A minibinder against dephospho-CoA kinase

An arginine on one of the target's helices meets the starting binder in two ways, pairing its charge with an aspartate while leucines lie against its side chain. The target is dephospho-CoA kinase from an unclassified Bdellovibrionales bacterium, and the binder has 77 residues.

Target sequence: MKWVGLTGGIATGKSTVAKLIRDLGLPVVDADHLAREVTKPGSVGLKKIVEEFGLSVLTPRGELDREKLGVEIFNNEQKRLRLENILHPLIRELRAVERRNLEKQGCELAFYDVPLLFEKNMDDEFDATILVYASQSEQRSRLRDRNGMAEEQIEARLRAQLSIDEKLKRADYVILNNGSLTQLKLNVQTVIGELSSS

Starting binder: PEEFFEFFYNYFKERGLGDEFKEVLEALRDSPTSDIEFEDLDVEPSYFADEETFFMFLLMLDFLKAHKKEALDYFFN

Predicted structure:
Amino acid sequence: MKWVGLTGGIATGKSTVAKLIRDLGLPVVDADHLAREVTKPGSVGLKKIVEEFGLSVLTPRGELDREKLGVEIFNNEQKRLRLENILHPLIRELRAVERRNLEKQGCELAFYDVPLLFEKNMDDEFDATILVYASQSEQRSRLRDRNGMAEEQIEARLRAQLSIDEKLKRADYVILNNGSLTQLKLNVQTVIGELSSS
Amino acid sequence: PEEFFEFFYNYFKERGLGDEFKEVLEALRDSPTSDIEFEDLDVEPSYFADEETFFMFLLMLDFLKAHKKEALDYFFN
């Protein structure tokens, strides 16, 4: 099975591409979903959080009380680092479990949606990487027009990530999203075809 | 309570998420029941640097929901 990293830049349309891949019947693992799953009732993550921060971070129903956990880590960098150190290896482990489950199901292609794949140097964790690309001018236009973002904030967001053109140099495959949804669907199908034949 | 509001605001502002923090406050102000979830916000998952920052945003959301009156008073008055 090919394990493919899917990434993009701010406002490049990565979530639309992820949906299009799922519509083709291909599995896309969401990093944000995994972050939520790692602390569900009965999870190792929730048990470790209770061991670190106490039973006070649970609701009466035995679920994570995020408000109370927030209070515990507030203005305490060491507690915040301990929480992150609990979460990071467990999210990584859960991702590996999901990969193995997809392999056992006989999937030939599976995708992992990683917002900051290149910034975190995760590209060697995948058999291939896909960048959902839009030009920087298109990113700015979308942030301004769709999100109502002020120019100062647009610049701050772009500066907080590697530029889209820097990511382009590192990606194995590119899905261009400068145009219509129809063209985007064709671009997705083309890259999926290339991944299936390599 | 005010120190907690200021902490969350600065935490997300430093990470380029100041407007997303304000989006939560506006959603809470405009919602009669305070039953908003992340999926109800106009916030893209691509805005978050990593899974840990996303998790911290969920903590902040639930904190502000639990302290809605105080938070709205602090930030809008």
């Amino acid at each position: 099975m090919k394990w493919v990293g899917l990434t993009g830049g701010i406002a490049t349309g990565k979530s639309t591409v992820a949906k299009l891949i799922r519509d083709l019947g291909l599995p896309v693992v969401d990093a944000d979903h995994l972050a939520r799953e790692v602390t569900k009732p009965g999870s190792v993550g929730l048990k470790k959080i209770v061991e670190e921060f106490g039973l006070s971070v649970l609701t009466p129903r035995g679920e994570l009380d995020r408000e109370k956990l927030g209070v515990e880590i507030f203005n305490n960098e060491q507690k915040r680092l301990r929480l992150e150190n609990i979460l990071h290896p467990l999210i990584r482990e859960l991702r590996a479990v999901e990969r193995r489950n997809l392999e056992k199901q006989g999937c030939e292609l599976a995708f992992y949606d990683v917002p900051l794949l290149f910034e975190k140097n995760m590209d060697d964790e995948f058999d291939a990487t896909i960048l959902v690309y839009a030009s920087q001018s298109e990113q700015r236009s979308r942030l301004r027009d769709r999100n109502g973002m002020a120019e100062e904030q647009i610049e701050a967001r772009l500066r907080a990530q590697l530029s889209i053109d820097e990511k382009l140099k590192r990606a194995d495959y590119v899905i261009l999203n400068n145009g219509s949804l129809t063209q985007l669907k064709l671009n997705v199908q083309t890259v999926i075809g290339e991944l299936s034949s390599s | 309570p005010e120190e907690f509001f200021e902490f969350f605001y600065n935490y997300f502002k430093e990470r380029g998420l100041g407007d997303e923090f304000k989006e939560v406050l506006e959603a809470l102000r405009d919602s009669p029941t305070s039953d908003i979830e992340f999926e109800d916000l106009d916030v893209e998952p691509s805005y978050f640097a990593d899974e840990e920052t996303f998790f911290m945003f969920l903590l902040m959301l639930d904190f502000l929901k639990a302290h809605k009156k105080e938070a709205l008073d602090y930030f809008f008055n």

That arginine is the target's Arg66, and it faces the binder's third helix. All structures and changes in binding described here are predicted, not measured. Each mutant is made from the incumbent, the best design up to that point.

1. The modeled complex suggests that Glu52Phe tightens binding greatly relative to the starting design. In helix 3, the glutamate hydrogen-bonds to the target's His88 but lies against its like-charged Glu84. Phenylalanine gives up that bond and adds contact with the target's Leu83 and Leu87, probably gaining by covering nonpolar surface and removing an acid beside an acid. This mutant becomes the incumbent.

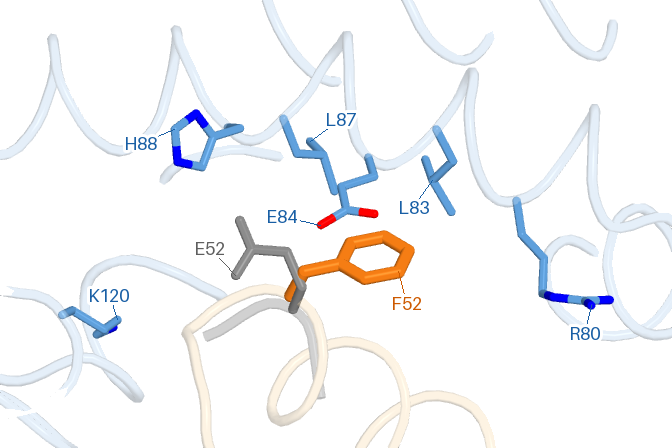
Glu52Phe near the target's Leu83, Glu84, Leu87 and His88, with the old side chain gray, the new one orange and target residues blue. Here and below, any dashes link polar atoms that lie close in one sampled model; a bond that most other predictions lack is treated as absent in the text.

2. The helix 3 substitution Leu59Gln is predicted to weaken binding sharply. Leucine rests against the target's Arg66 and Leu69, while the mutant cannot be placed reliably. A polar amide may be a poor replacement in this nonpolar contact. Leu59 stays.

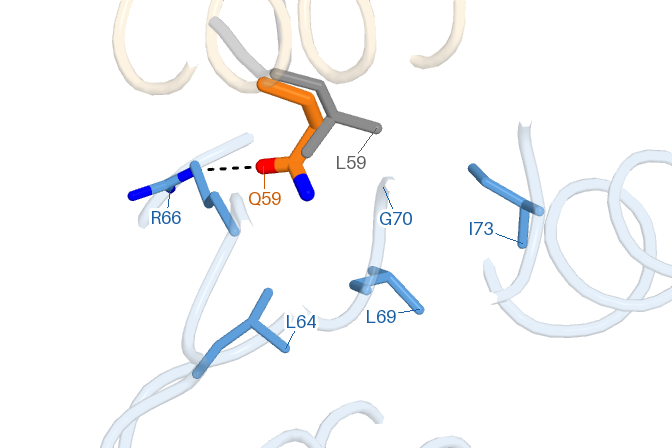
Leu59Gln with the target's Arg66, Leu69 and Ile73.

3. With Ser46Asp, predicted affinity increases. This loop serine only grazes the target, whereas aspartate forms a salt bridge with the target's Lys14. The attraction apparently outweighs having the target's acidic Asp113 nearby, and Asp46 is carried forward.

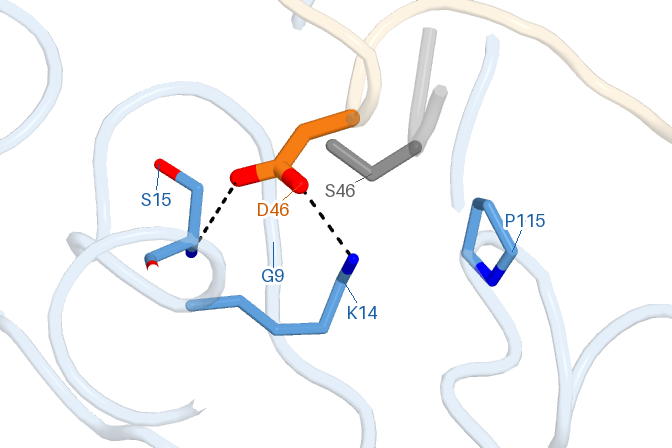
Ser46Asp with the target's Lys14, Ser15 and Pro115.

4. The binder bearing Leu59Phe is expected to stick far less well than the incumbent. Again no dependable bound arrangement replaces leucine's fit against the target's Arg66 and Leu69. Phenylalanine is also hydrophobic, so size and shape seem to matter as well as polarity. It is rejected.

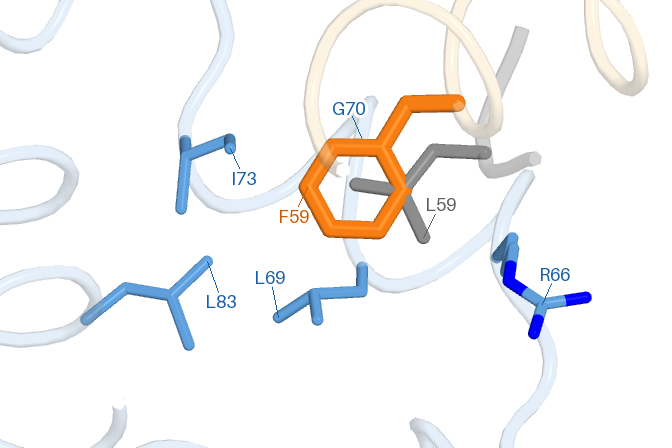
Leu59Phe with the target's Arg66, Leu69 and Leu83.

5. Modeling suggests that Pro45Glu leaves binding essentially unchanged. The loop proline only brushes the target's Pro115. Glutamate hydrogen-bonds to the backbone of the target's Asp32 but approaches its Asp30 and Asp113, so attraction and repulsion may cancel. Pro45 remains.

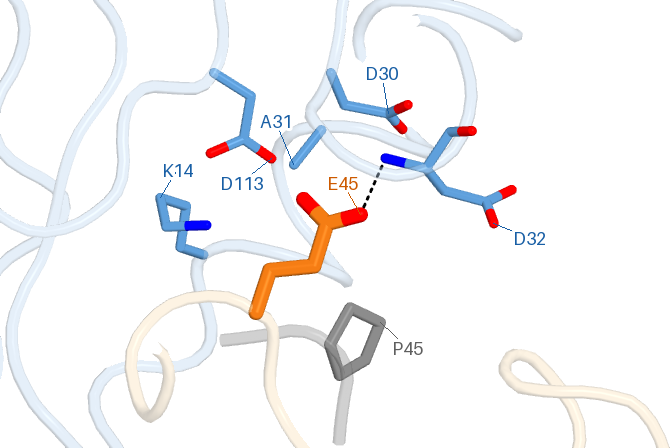
Pro45Glu with the target's Asp30, Asp32 and Asp113.

6. Asp46Ile in the loop and Asp62Asn in helix 3 together weaken predicted binding severely. Ile46 trades the salt bridge to the target's Lys14 for contact with its Pro115. Asn62 still touches the target's Arg66 but has no charge to pair with it, and binder Leu58 loses contact with that arginine. The lost ion pairs are the likely cause, though their shares cannot be separated. Both aspartates stay.

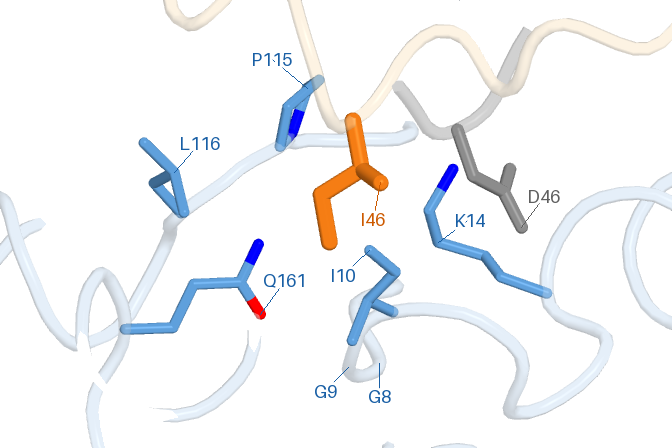
Asp46Ile with the target's Ile10, Lys14 and Pro115.

7. With Asp19Trp, affinity will probably stay about where it is. The helix 2 aspartate forms a salt bridge with the target's Arg157. Tryptophan instead lies against the target's Asn147, Met149 and Gln153 and hydrogen-bonds to the Asn147 backbone. This looks like an even exchange, and the incumbent stands.

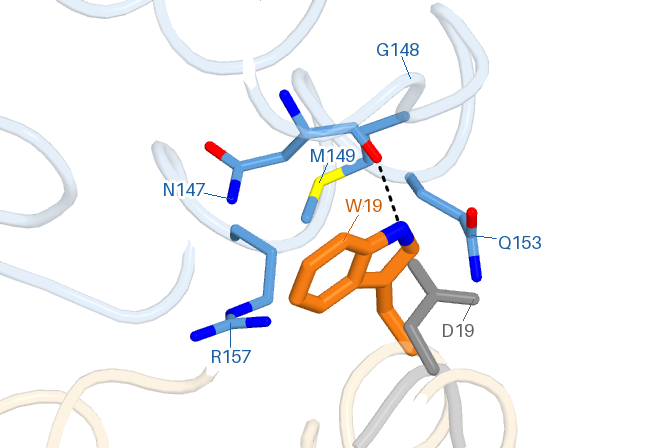
Asp19Trp with the target's Asn147, Met149, Gln153 and Arg157.

8. The binder bearing Tyr47Trp sticks less well than the incumbent in the prediction. Both rings at this loop position touch the target's Ile10, but tryptophan exchanges contact with the target's Arg157 for Asn147. The larger ring may fit less comfortably, so Tyr47 is kept.

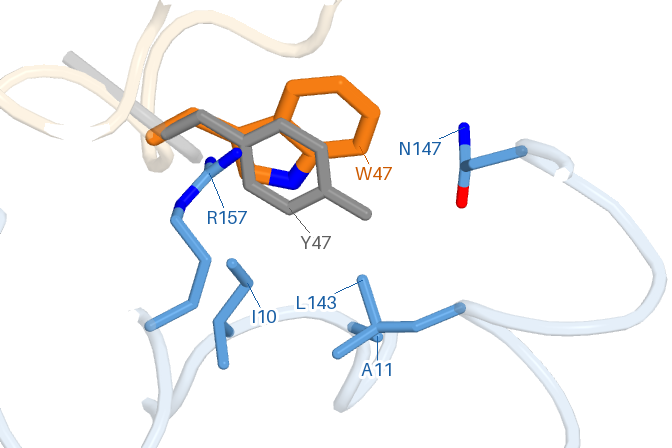
Tyr47Trp with the target's Ile10, Asn147 and Arg157.

9. The modeled complex suggests that Phe63His makes little difference to binding. In helix 3, phenylalanine touches the target's Glu67 and Val71, and histidine retains only Glu67. The valine contact therefore seems to contribute little, but with nothing gained, Phe63 remains.

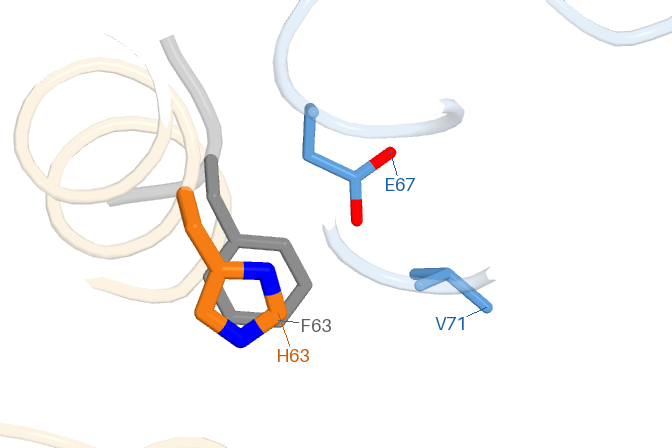
Phe63His with the target's Glu67 and Val71.

10. The loop substitution Asp46His weakens computed binding. Histidine touches the target's Ile10, Lys14 and Pro115 but forms no salt bridge with the lysine. With position 46 changed alone, the result suggests that negative charge is worth more here than broader contact. Asp46 stays.

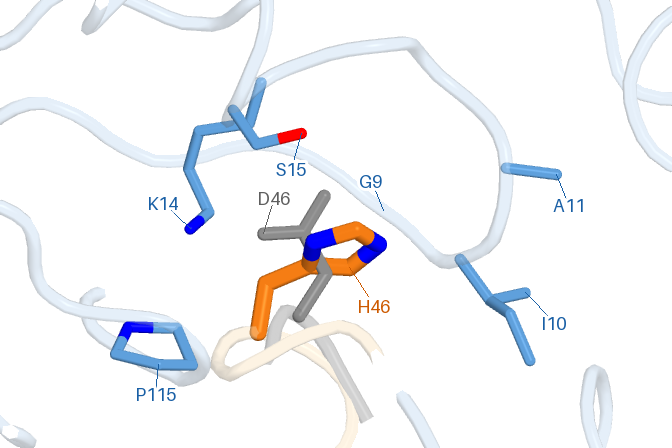
Asp46His with the target's Ile10, Lys14 and Pro115.

11. Given Gly16Tyr and Phe48Tyr, both in loops, affinity will probably hold steady. Tyr16 keeps glycine's backbone hydrogen bond to the target's Arg157 and adds packing around it. Tyr48 reaches the target's Ile10, Arg157, Ala160 and Gln161, whereas phenylalanine only skims its Pro115. Losses elsewhere, including binder Ala49's backbone hydrogen bond to the target's Lys120, may offset these additions. Neither substitution is kept.

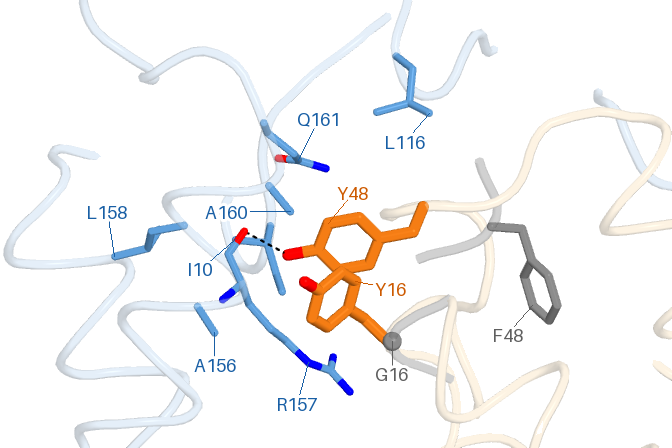
Phe48Tyr and Gly16Tyr with the target's Ile10, Arg157, Ala160 and Gln161.

12. The binder bearing Leu59Glu is predicted to hold the target much more weakly than the incumbent. Glutamate keeps leucine's contacts with the target's Arg66 and Leu69, adding a salt bridge to Arg66 and a hydrogen bond to the target's Gly70 backbone. These apparently cannot repay the cost of stripping water from a charge in a spot suited to leucine. Leu59 is retained.

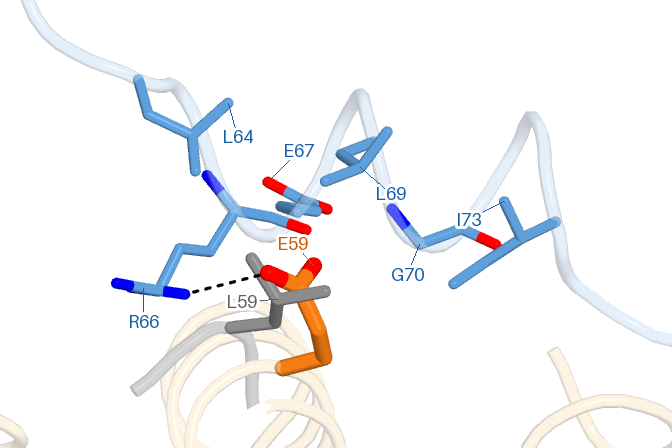
Leu59Glu with the target's Arg66, Leu69 and Gly70.

13. According to the model, Phe4Ile tightens binding relative to the incumbent. Both side chains lie against the target's Val71 and Phe74 from helix 1, so the local contacts do not explain the gain. Binder Phe55 newly touches the target's Leu83, which may reflect a small shift in seating. Ile4 is adopted.

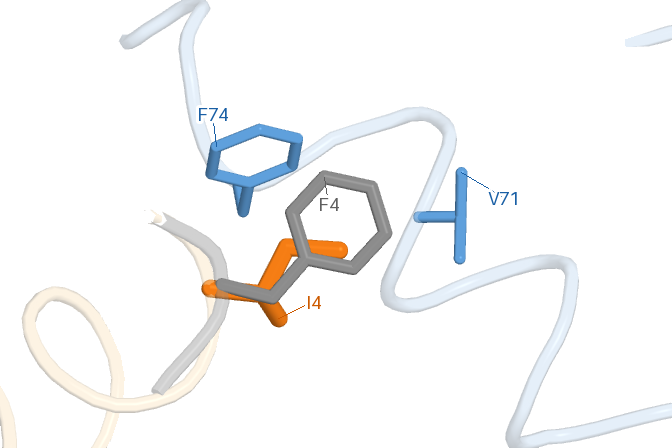
Phe4Ile with the target's Val71 and Phe74.

14. The loop substitutions Gly16Trp and Phe38Thr together strengthen predicted binding. Trp16 preserves the backbone hydrogen bond to the target's Arg157 and adds packing against it and Ala156. Thr38 hydrogen-bonds to the target's Asp32 and Arg36, where phenylalanine makes little contact. Binder Glu39 loses its salt bridge to Arg36 but also escapes the like charge of Asp32. Neither substitution can be credited alone, and both enter the incumbent.

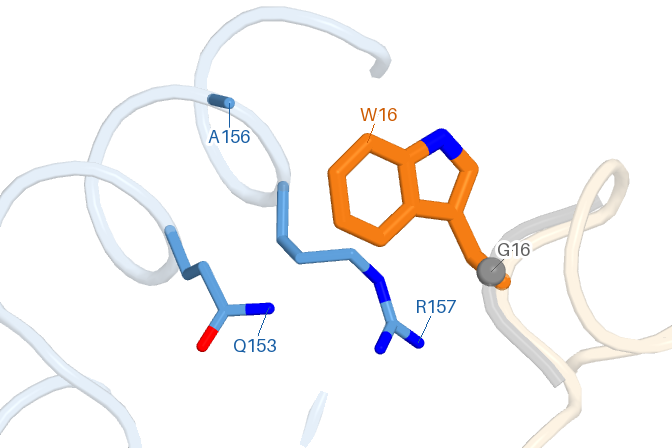
Gly16Trp with the target's Gln153, Ala156 and Arg157.

15. With Glu44Trp and Leu59Ile, affinity will probably fall. The loop glutamate hydrogen-bonds to the target's Ser15, while tryptophan loses that hold and only grazes its Asp30. Binder Asp46 also loses its salt bridge to the target's Lys14. Ile59 keeps leucine's partners, the target's Arg66 and Leu69, making the loop the likelier cause, although isoleucine's different branching could contribute. Both are dropped.

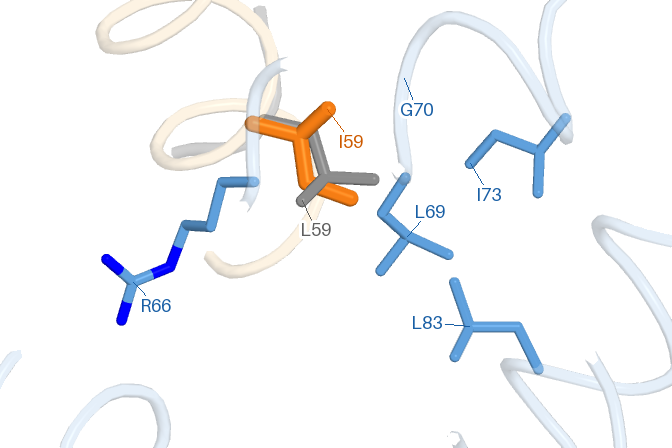
Leu59Ile with the target's Arg66, Leu69 and Ile73.

16. The binder bearing Leu58Trp is expected to stick less well than the incumbent. In helix 3, leucine fits against the target's Ala35, Arg36 and Arg66. Tryptophan loses Ala35, and binder Thr38 loses its hydrogen bond to the target's Asp32. The bulky ring may unsettle the neighboring loop, so Leu58 stays.

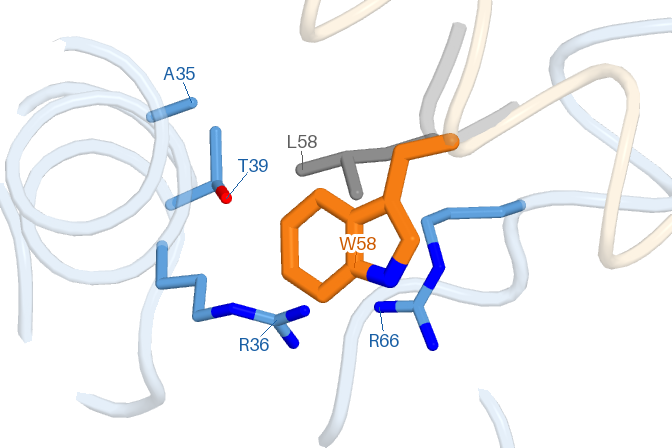
Leu58Trp with the target's Ala35, Arg36 and Arg66.

17. The modeled complex suggests that Glu51Asn loosens binding. This helix 3 glutamate forms a salt bridge with the target's Arg95, hydrogen-bonds to its Tyr112 and lies against its Ala31, Leu34 and Ile91. Asparagine retains only Ile91, probably because it lacks both the reach and the charge. Glu51 is kept.

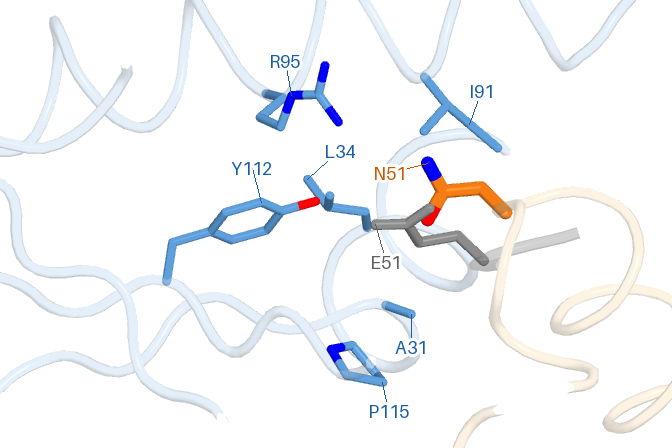
Glu51Asn with the target's Ile91, Arg95 and Tyr112.

The best design overall is mutant 14, which carries Phe4Ile, Gly16Trp, Phe38Thr, Ser46Asp and Glu52Phe. It is predicted to bind far better than the starting design, with a confidently modeled interface.

Final binder: PEEIFEFFYNYFKERWLGDEFKEVLEALRDSPTSDIETEDLDVEPDYFADEFTFFMFLLMLDFLKAHKKEALDYFFN

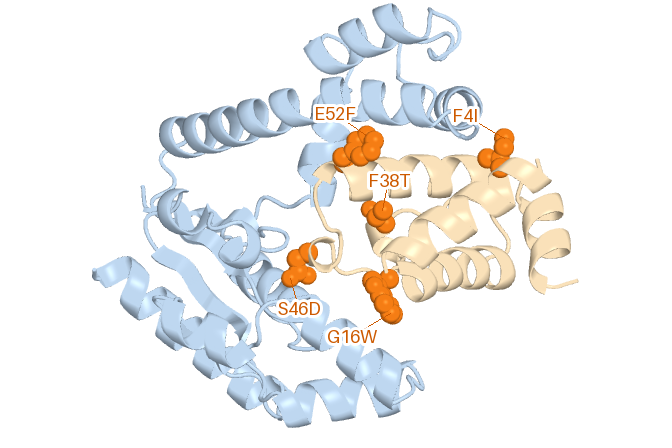
The final complex, with the target pale blue, the binder pale orange and side chains that differ from the start shown as orange spheres.

The predictions favor a nonpolar face on binder helix 3, with Phe52 against the target's Leu83 and Leu87 and leucines at 58 and 59 beside its Arg66. Binder Phe55, never varied, packs broadly within this face. Around it, they favor acids with specific partners: binder Asp46 for the target's Lys14, Glu51 for its Arg95 and Tyr112, and, on evidence from double mutants only, Asp62 for its Arg66 and Glu44 for its Ser15. They also prefer isoleucine at binder position 4, tyrosine at 47, and Trp16 and Thr38 as a pair, while positions 19, 45 and 63 tolerate the substitutions tried.

The predictions disfavor polar, charged or aromatic replacements for binder Leu59, tryptophan at 47 or 58, and loss of the acid at 46 or 51. On this target, added contacts seem to help only when the side chain's shape and charge also suit the surface it meets.